# Shaping a minibinder against a plant phosphatidylethanolamine-binding protein

Our target is a phosphatidylethanolamine-binding protein from land plants: MAQESLRLVSPAISAHEGRLPRQYTLEGQGAKKDMSPPLEWYGVPDGTRSLALVVQDIDADPVLPWTHWVVANITPDTKGLPEGFSGAGGNARGDDAVQEGINDWKQLGWRGPVPDSEGHRIRFKIYALDDVLSLGNKVTVDKVMLAIEGHVLAEADLTAVFSG

We start from this 68-residue helical minibinder: SKEEEELFRAGEKVFRRKMENFSLEQILSYEEKLKARGEAQGIGDDILDIAALKAMEKMFKEFIKLKQ

Let's look at the site. A target helix presents D142, K143 and hydrophobic L146, with acidic E149 just beyond it. One target loop offers D61, V63 and L64, and another offers I102, D104 and K106.

All structures here are computed, and the effects on binding are estimates that no experiment has tested. Each step makes one or two swaps in the best design so far.

## The acidic residues around the site

We begin on binder helix 2 with K33N and R37F. K33 forms a salt bridge with target D61, while R37 lies against target L64 and pairs with D104 and D142. Predicted affinity is far lower, and the binder cannot be placed reliably. Removing two positive charges from an acidic neighborhood is the likely cause.

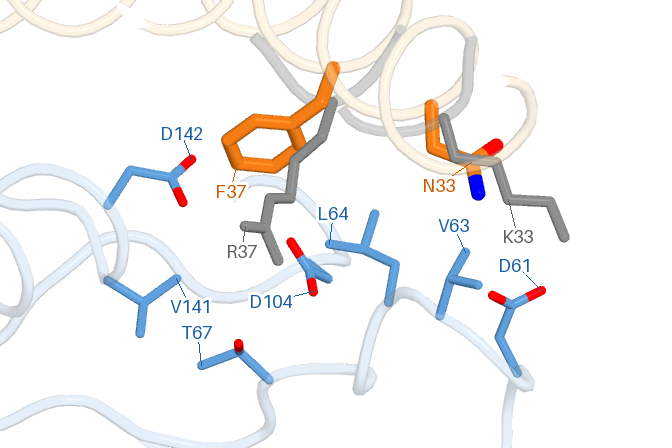
R37F and K33N laid onto the earlier pose near target D61, D104 and D142, with old side chains gray, new ones orange and target residues blue. These views use one predicted model apiece and draw its polar contacts as dashes; some don't hold up in repeat predictions, and the text doesn't count them.

Next come K13Y and S29R. Binder K13, on helix 1, rests against target E149, and S29, on helix 2, grazes target V63. The pair comes out behind in the prediction. Y13 still touches E149, and R29 pairs with target D61 and contacts P62 and V63. But binder R17 loses its salt bridge to E149, which may outweigh those gains.

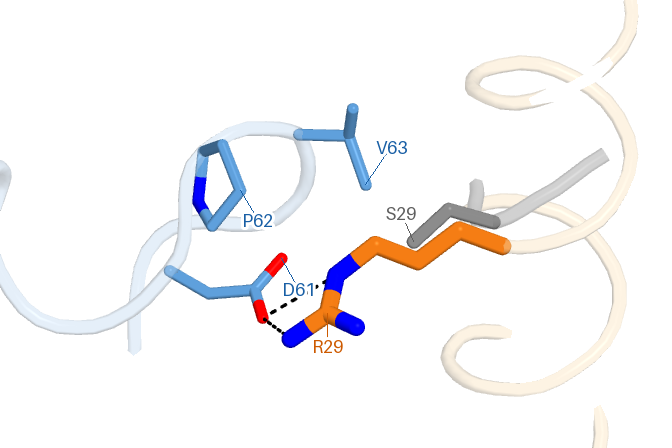
S29R beside target D61, P62 and V63.

Now take K13R with Q41V. K13 again starts against target E149, and Q41, on helix 2, hydrogen-bonds to target D104. Predicted affinity increases, and we carry both swaps forward. R13 adds a salt bridge to E149, V41 meets target I102 and makes a backbone hydrogen bond with K138, and binder L48 gains contact with target L146. Better charge pairing, hydrophobic packing or both could be responsible.

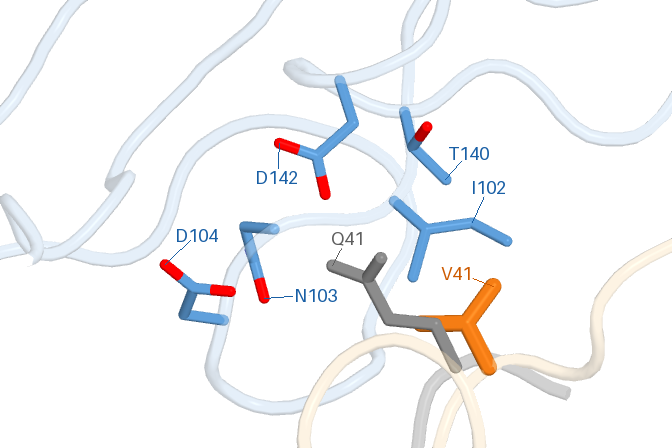
Q41V among target I102, D104 and T140.

## Along the target helix

On binder helix 3 we try L48Y and A52E. L48 sits against target K143, L146 and A147, while A52 just reaches L146. These swaps are predicted to impair binding severely, leaving no dependable pose. Tyrosine may be too bulky here, and glutamate may be unwelcome beside a leucine and the target's acidic D142.

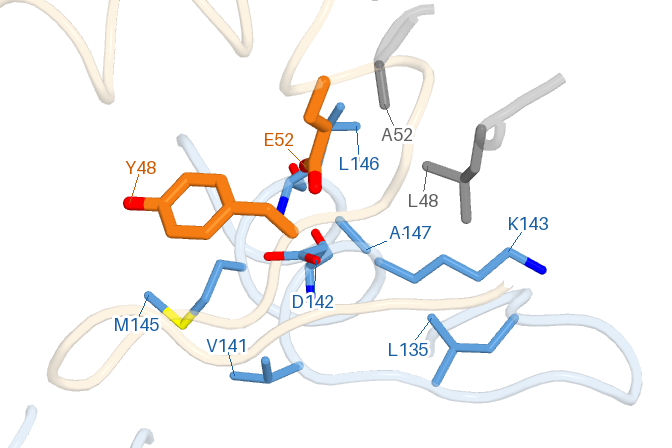
L48Y and A52E laid onto the earlier pose near target D142, K143, L146 and A147.

The next step is V14I, on helix 1, where the valine currently touches target E149. Predicted affinity is higher, so I14 stays. It reaches both L146 and E149 on the target, although binder R13 loses its packing against E149. The extra carbon plausibly closes a gap beside the leucine.

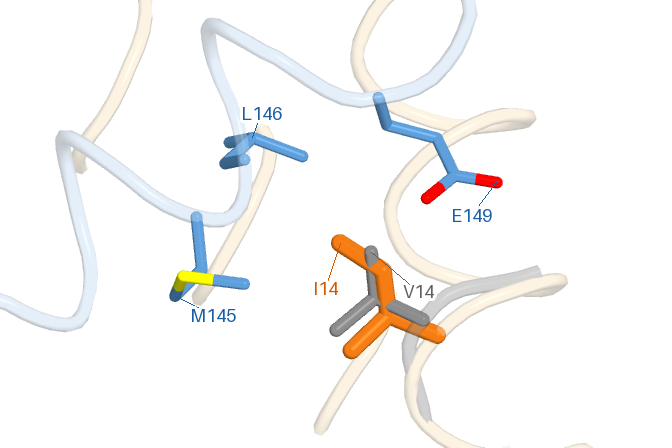
V14I facing target M145, L146 and E149.

What about L34Y with D46W? Binder L34, on helix 2, lightly brushes target L64 and D142, and D46, in a binder loop, pairs with target K143. The variant comes out far behind in the prediction, with its placement uncertain. Tryptophan cannot make that salt bridge, and either ring might crowd the interface.

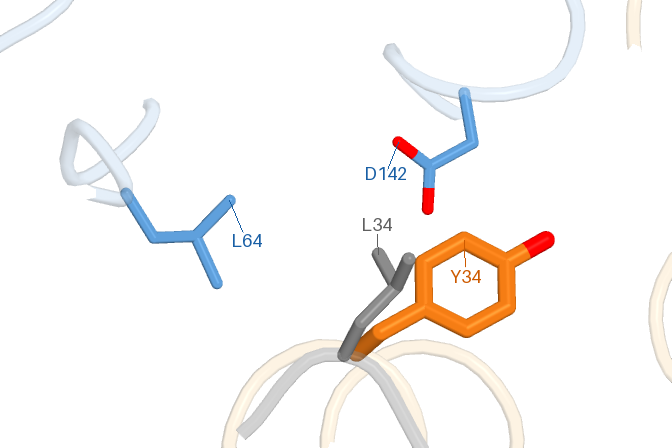
L34Y near target L64 and D142.

## The target's V63 loop and the charged contacts

Consider F22L and Y30H. F22, in a binder loop, touches target V63, and Y30, on helix 2, covers V63 and L64. Predicted affinity decreases sharply, and no trustworthy arrangement emerges. These hydrophobic target residues may need broad aromatic cover, though we cannot separate the two swaps.

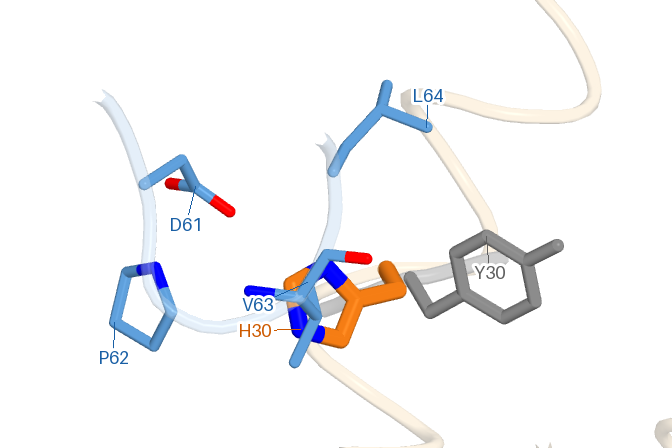
Y30H laid onto the earlier pose beside target D61, P62, V63 and L64.

Then we have R17Y and Q26H. R17, on helix 1, pairs with target E149, and Q26, on helix 2, leans on target V63. Predicted affinity is much lower. There is no reliable complex to inspect, but losing the charge opposite E149 is a reasonable suspect.

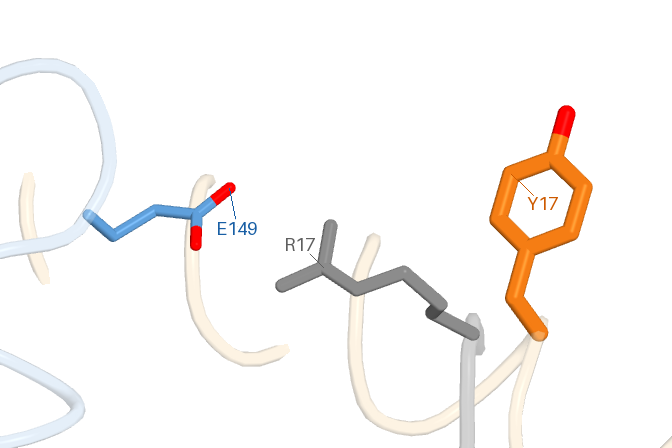
R17Y laid onto the earlier pose next to target E149.

We return to binder position 37 with R37Q alone. The arginine touches target L64 and bridges D104 and D142. This swap is predicted to impair binding greatly, and the pose becomes uncertain. Glutamine is polar but shorter and neutral, so arginine's charge and reach probably matter. That would also fit the earlier step containing R37F.

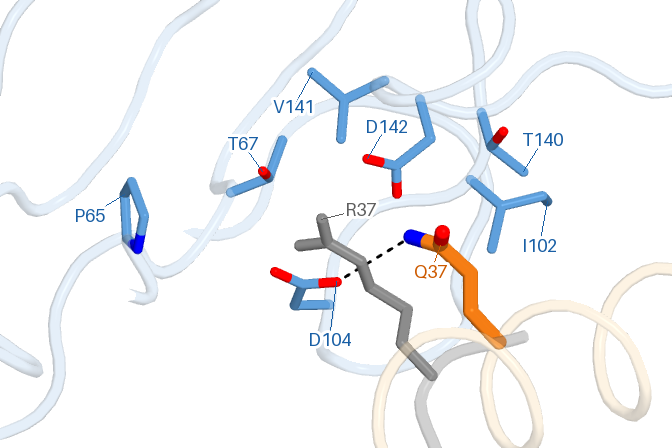
R37Q surrounded by target P65, T67, D104 and D142.

Now we combine K18L and Q26L. K18, on helix 1, hydrogen-bonds to the backbone of target V63, the residue that Q26 also touches. The prediction puts this pair far behind, without a settled pose. Leucine's side chain cannot supply that hydrogen bond, although either swap could contribute.

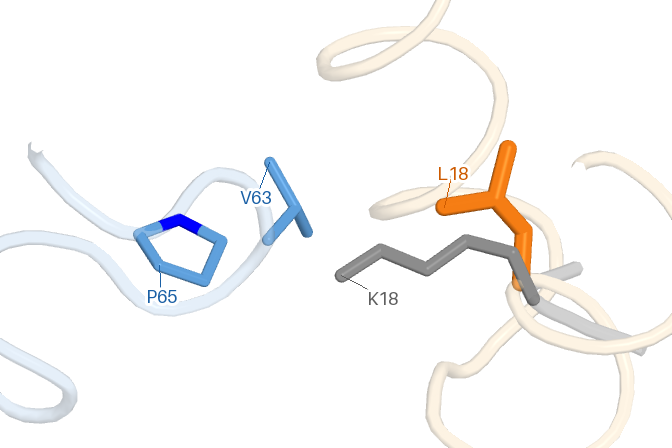
K18L laid onto the earlier pose near target V63 and P65.

## Around target L146, V63 and K106

Over on binder helix 3, we try A51P. The alanine makes only glancing contact with target L146. Predicted affinity decreases steeply, and we cannot say where the binder sits. So small a contact hardly explains the loss. More likely, proline distorts the helix, since its backbone nitrogen cannot donate a hydrogen bond.

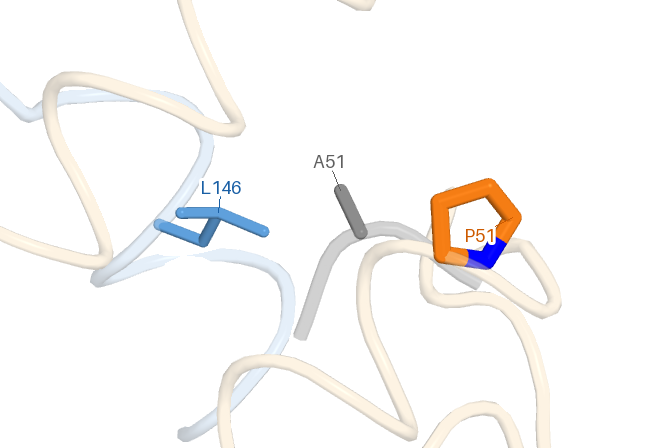
A51P laid onto the earlier pose beside target L146.

Here is K18L by itself, changing the partner of target V63's backbone while keeping binder Q26. Predicted affinity is again far lower, with no reliable placement. This swap alone is therefore enough, probably through the lost hydrogen bond or charge. The effect of Q26L remains unknown.

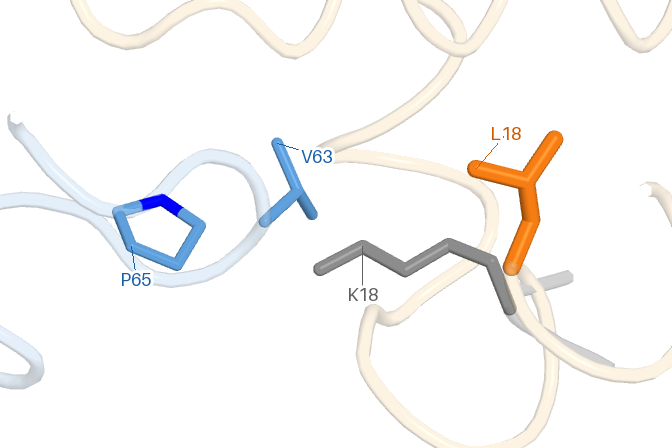
K18L alone, laid onto the earlier pose next to target V63 and P65.

Our next swap is A40Q, on helix 2, where the alanine rests against target K106. Predicted affinity is essentially unchanged, and the best design so far keeps A40. Glutamine holds the contact and adds a hydrogen bond to K106. That bond may gain little because both side chains could otherwise bond to water.

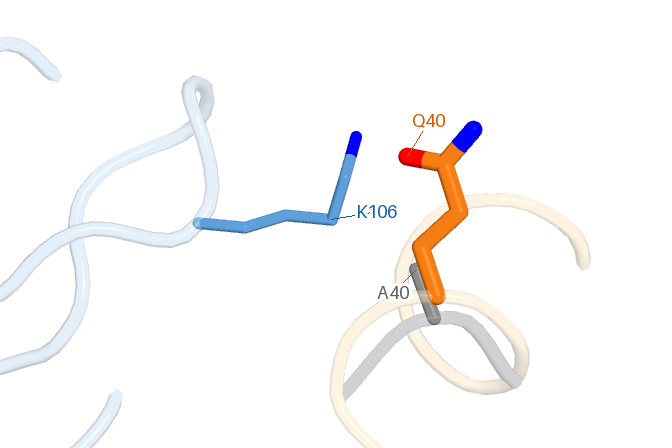
A40Q beside target K106.

Now take G11S with Y30L. G11, on binder helix 1, skims target L146, and Y30 lies across target V63 and L64. Together the swaps are predicted to impair binding heavily, and the arrangement is unresolved. Serine may not fit where glycine does, or leucine may cover the loop poorly. Both steps that replace Y30 fare badly, but neither isolates it.

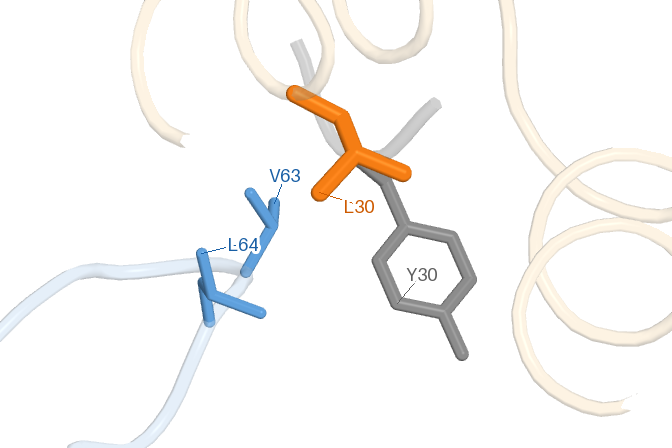
Y30L facing target V63 and L64.

## From target D142 to E149

On helix 1 we pair A10S with R13I. Both binder residues face target E149, the alanine touching it and the arginine forming a salt bridge. This variant comes out far behind in the prediction, with no pose we can trust. Isoleucine cannot pair with glutamate, and serine might also weaken the helix.

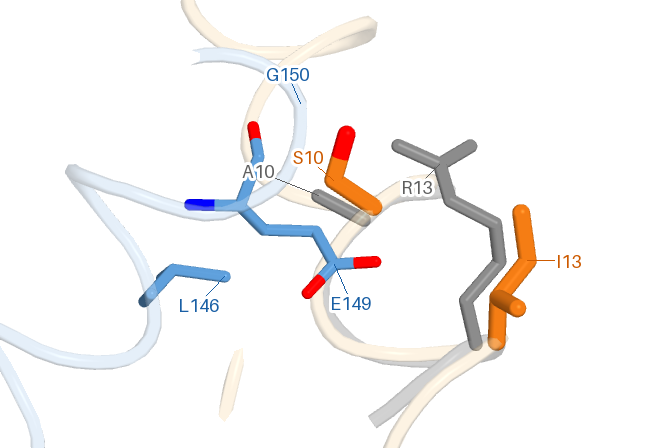
A10S and R13I laid onto the earlier pose near target L146, E149 and G150.

Next are G38L and A52I. G38, on helix 2, has no consistent contact with the target, and A52, on helix 3, only grazes target L146. Predicted affinity is higher, and we keep both swaps. L38 now meets target D142, I52 settles against D142, K143 and L146, and binder G42 gains a backbone hydrogen bond to target K138. The larger side chains probably fill space along the target helix, though we cannot divide the credit. Compared with the earlier step containing A52E, this suggests that position 52 prefers a hydrophobic residue.

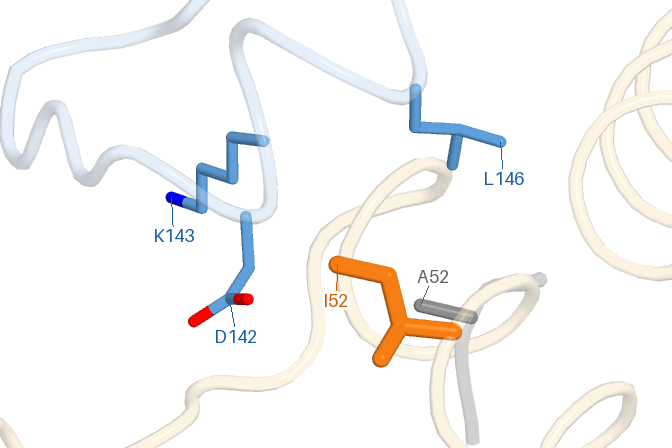
A52I against target D142, K143 and L146.

Consider I14W with L34G. Binder I14 lies against target L146 and E149, while L34 brushes target L64 and D142. Predicted affinity decreases greatly. W14 contacts target M145 instead, G34 scarcely reaches L64, and binder K33 loses its packing against L64. Tryptophan may be too large for the space isoleucine fills, and glycine may loosen helix 2.

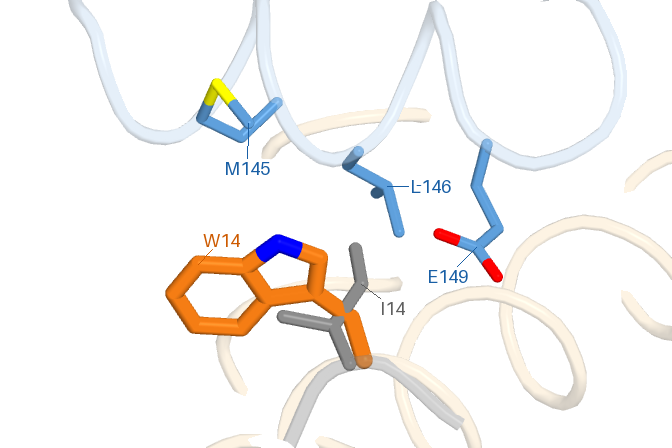
I14W near target M145, L146 and E149.

## The whole interface

The best design overall carries K13R, V14I, G38L, Q41V and A52I. Its predicted affinity is far higher than that of the starting design, and its interface is modeled with confidence.

Here is its sequence: SKEEEELFRAGERIFRRKMENFSLEQILSYEEKLKARLEAVGIGDDILDIAILKAMEKMFKEFIKLKQ

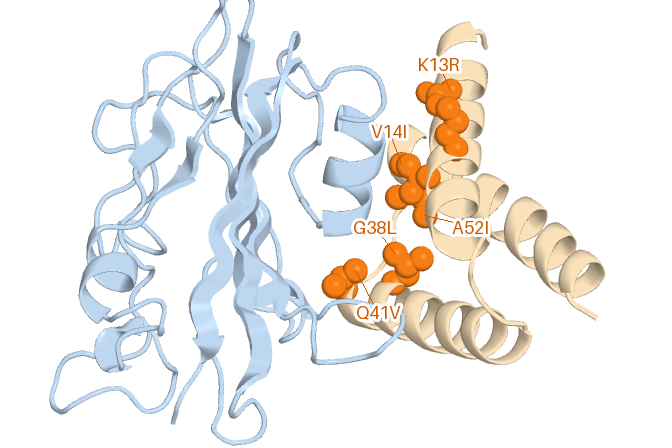
The final complex, with the target pale blue, the binder pale orange and the side chains that differ from the start as orange spheres.

So what does this target want from a binder? The predictions favor positive charges opposite its acidic residues. The clearest case is binder R37, reaching target D104 and D142. A single swap also supports binder K18, which hydrogen-bonds to the backbone of target V63. With less direct evidence, the favored design sets R13 and R17 against target E149, K33 against target D61, and acidic D46 and D49 against target K143.

Around target L146, the predictions favor medium-sized hydrophobic side chains at binder positions 14, 48 and 52. Binder L38 and V41 add packing against target D142 and I102, while aromatic F22 and Y30 cover the target's V63 loop.

The things to avoid are neutralizing binder R37 or K18 and putting proline at position 51. Paired swaps also warn, less decisively, against large rings at binder positions 14, 34, 46 and 48, glycine at 34 and an acid at 52. An extra hydrogen bond to target K106 brings no clear predicted gain.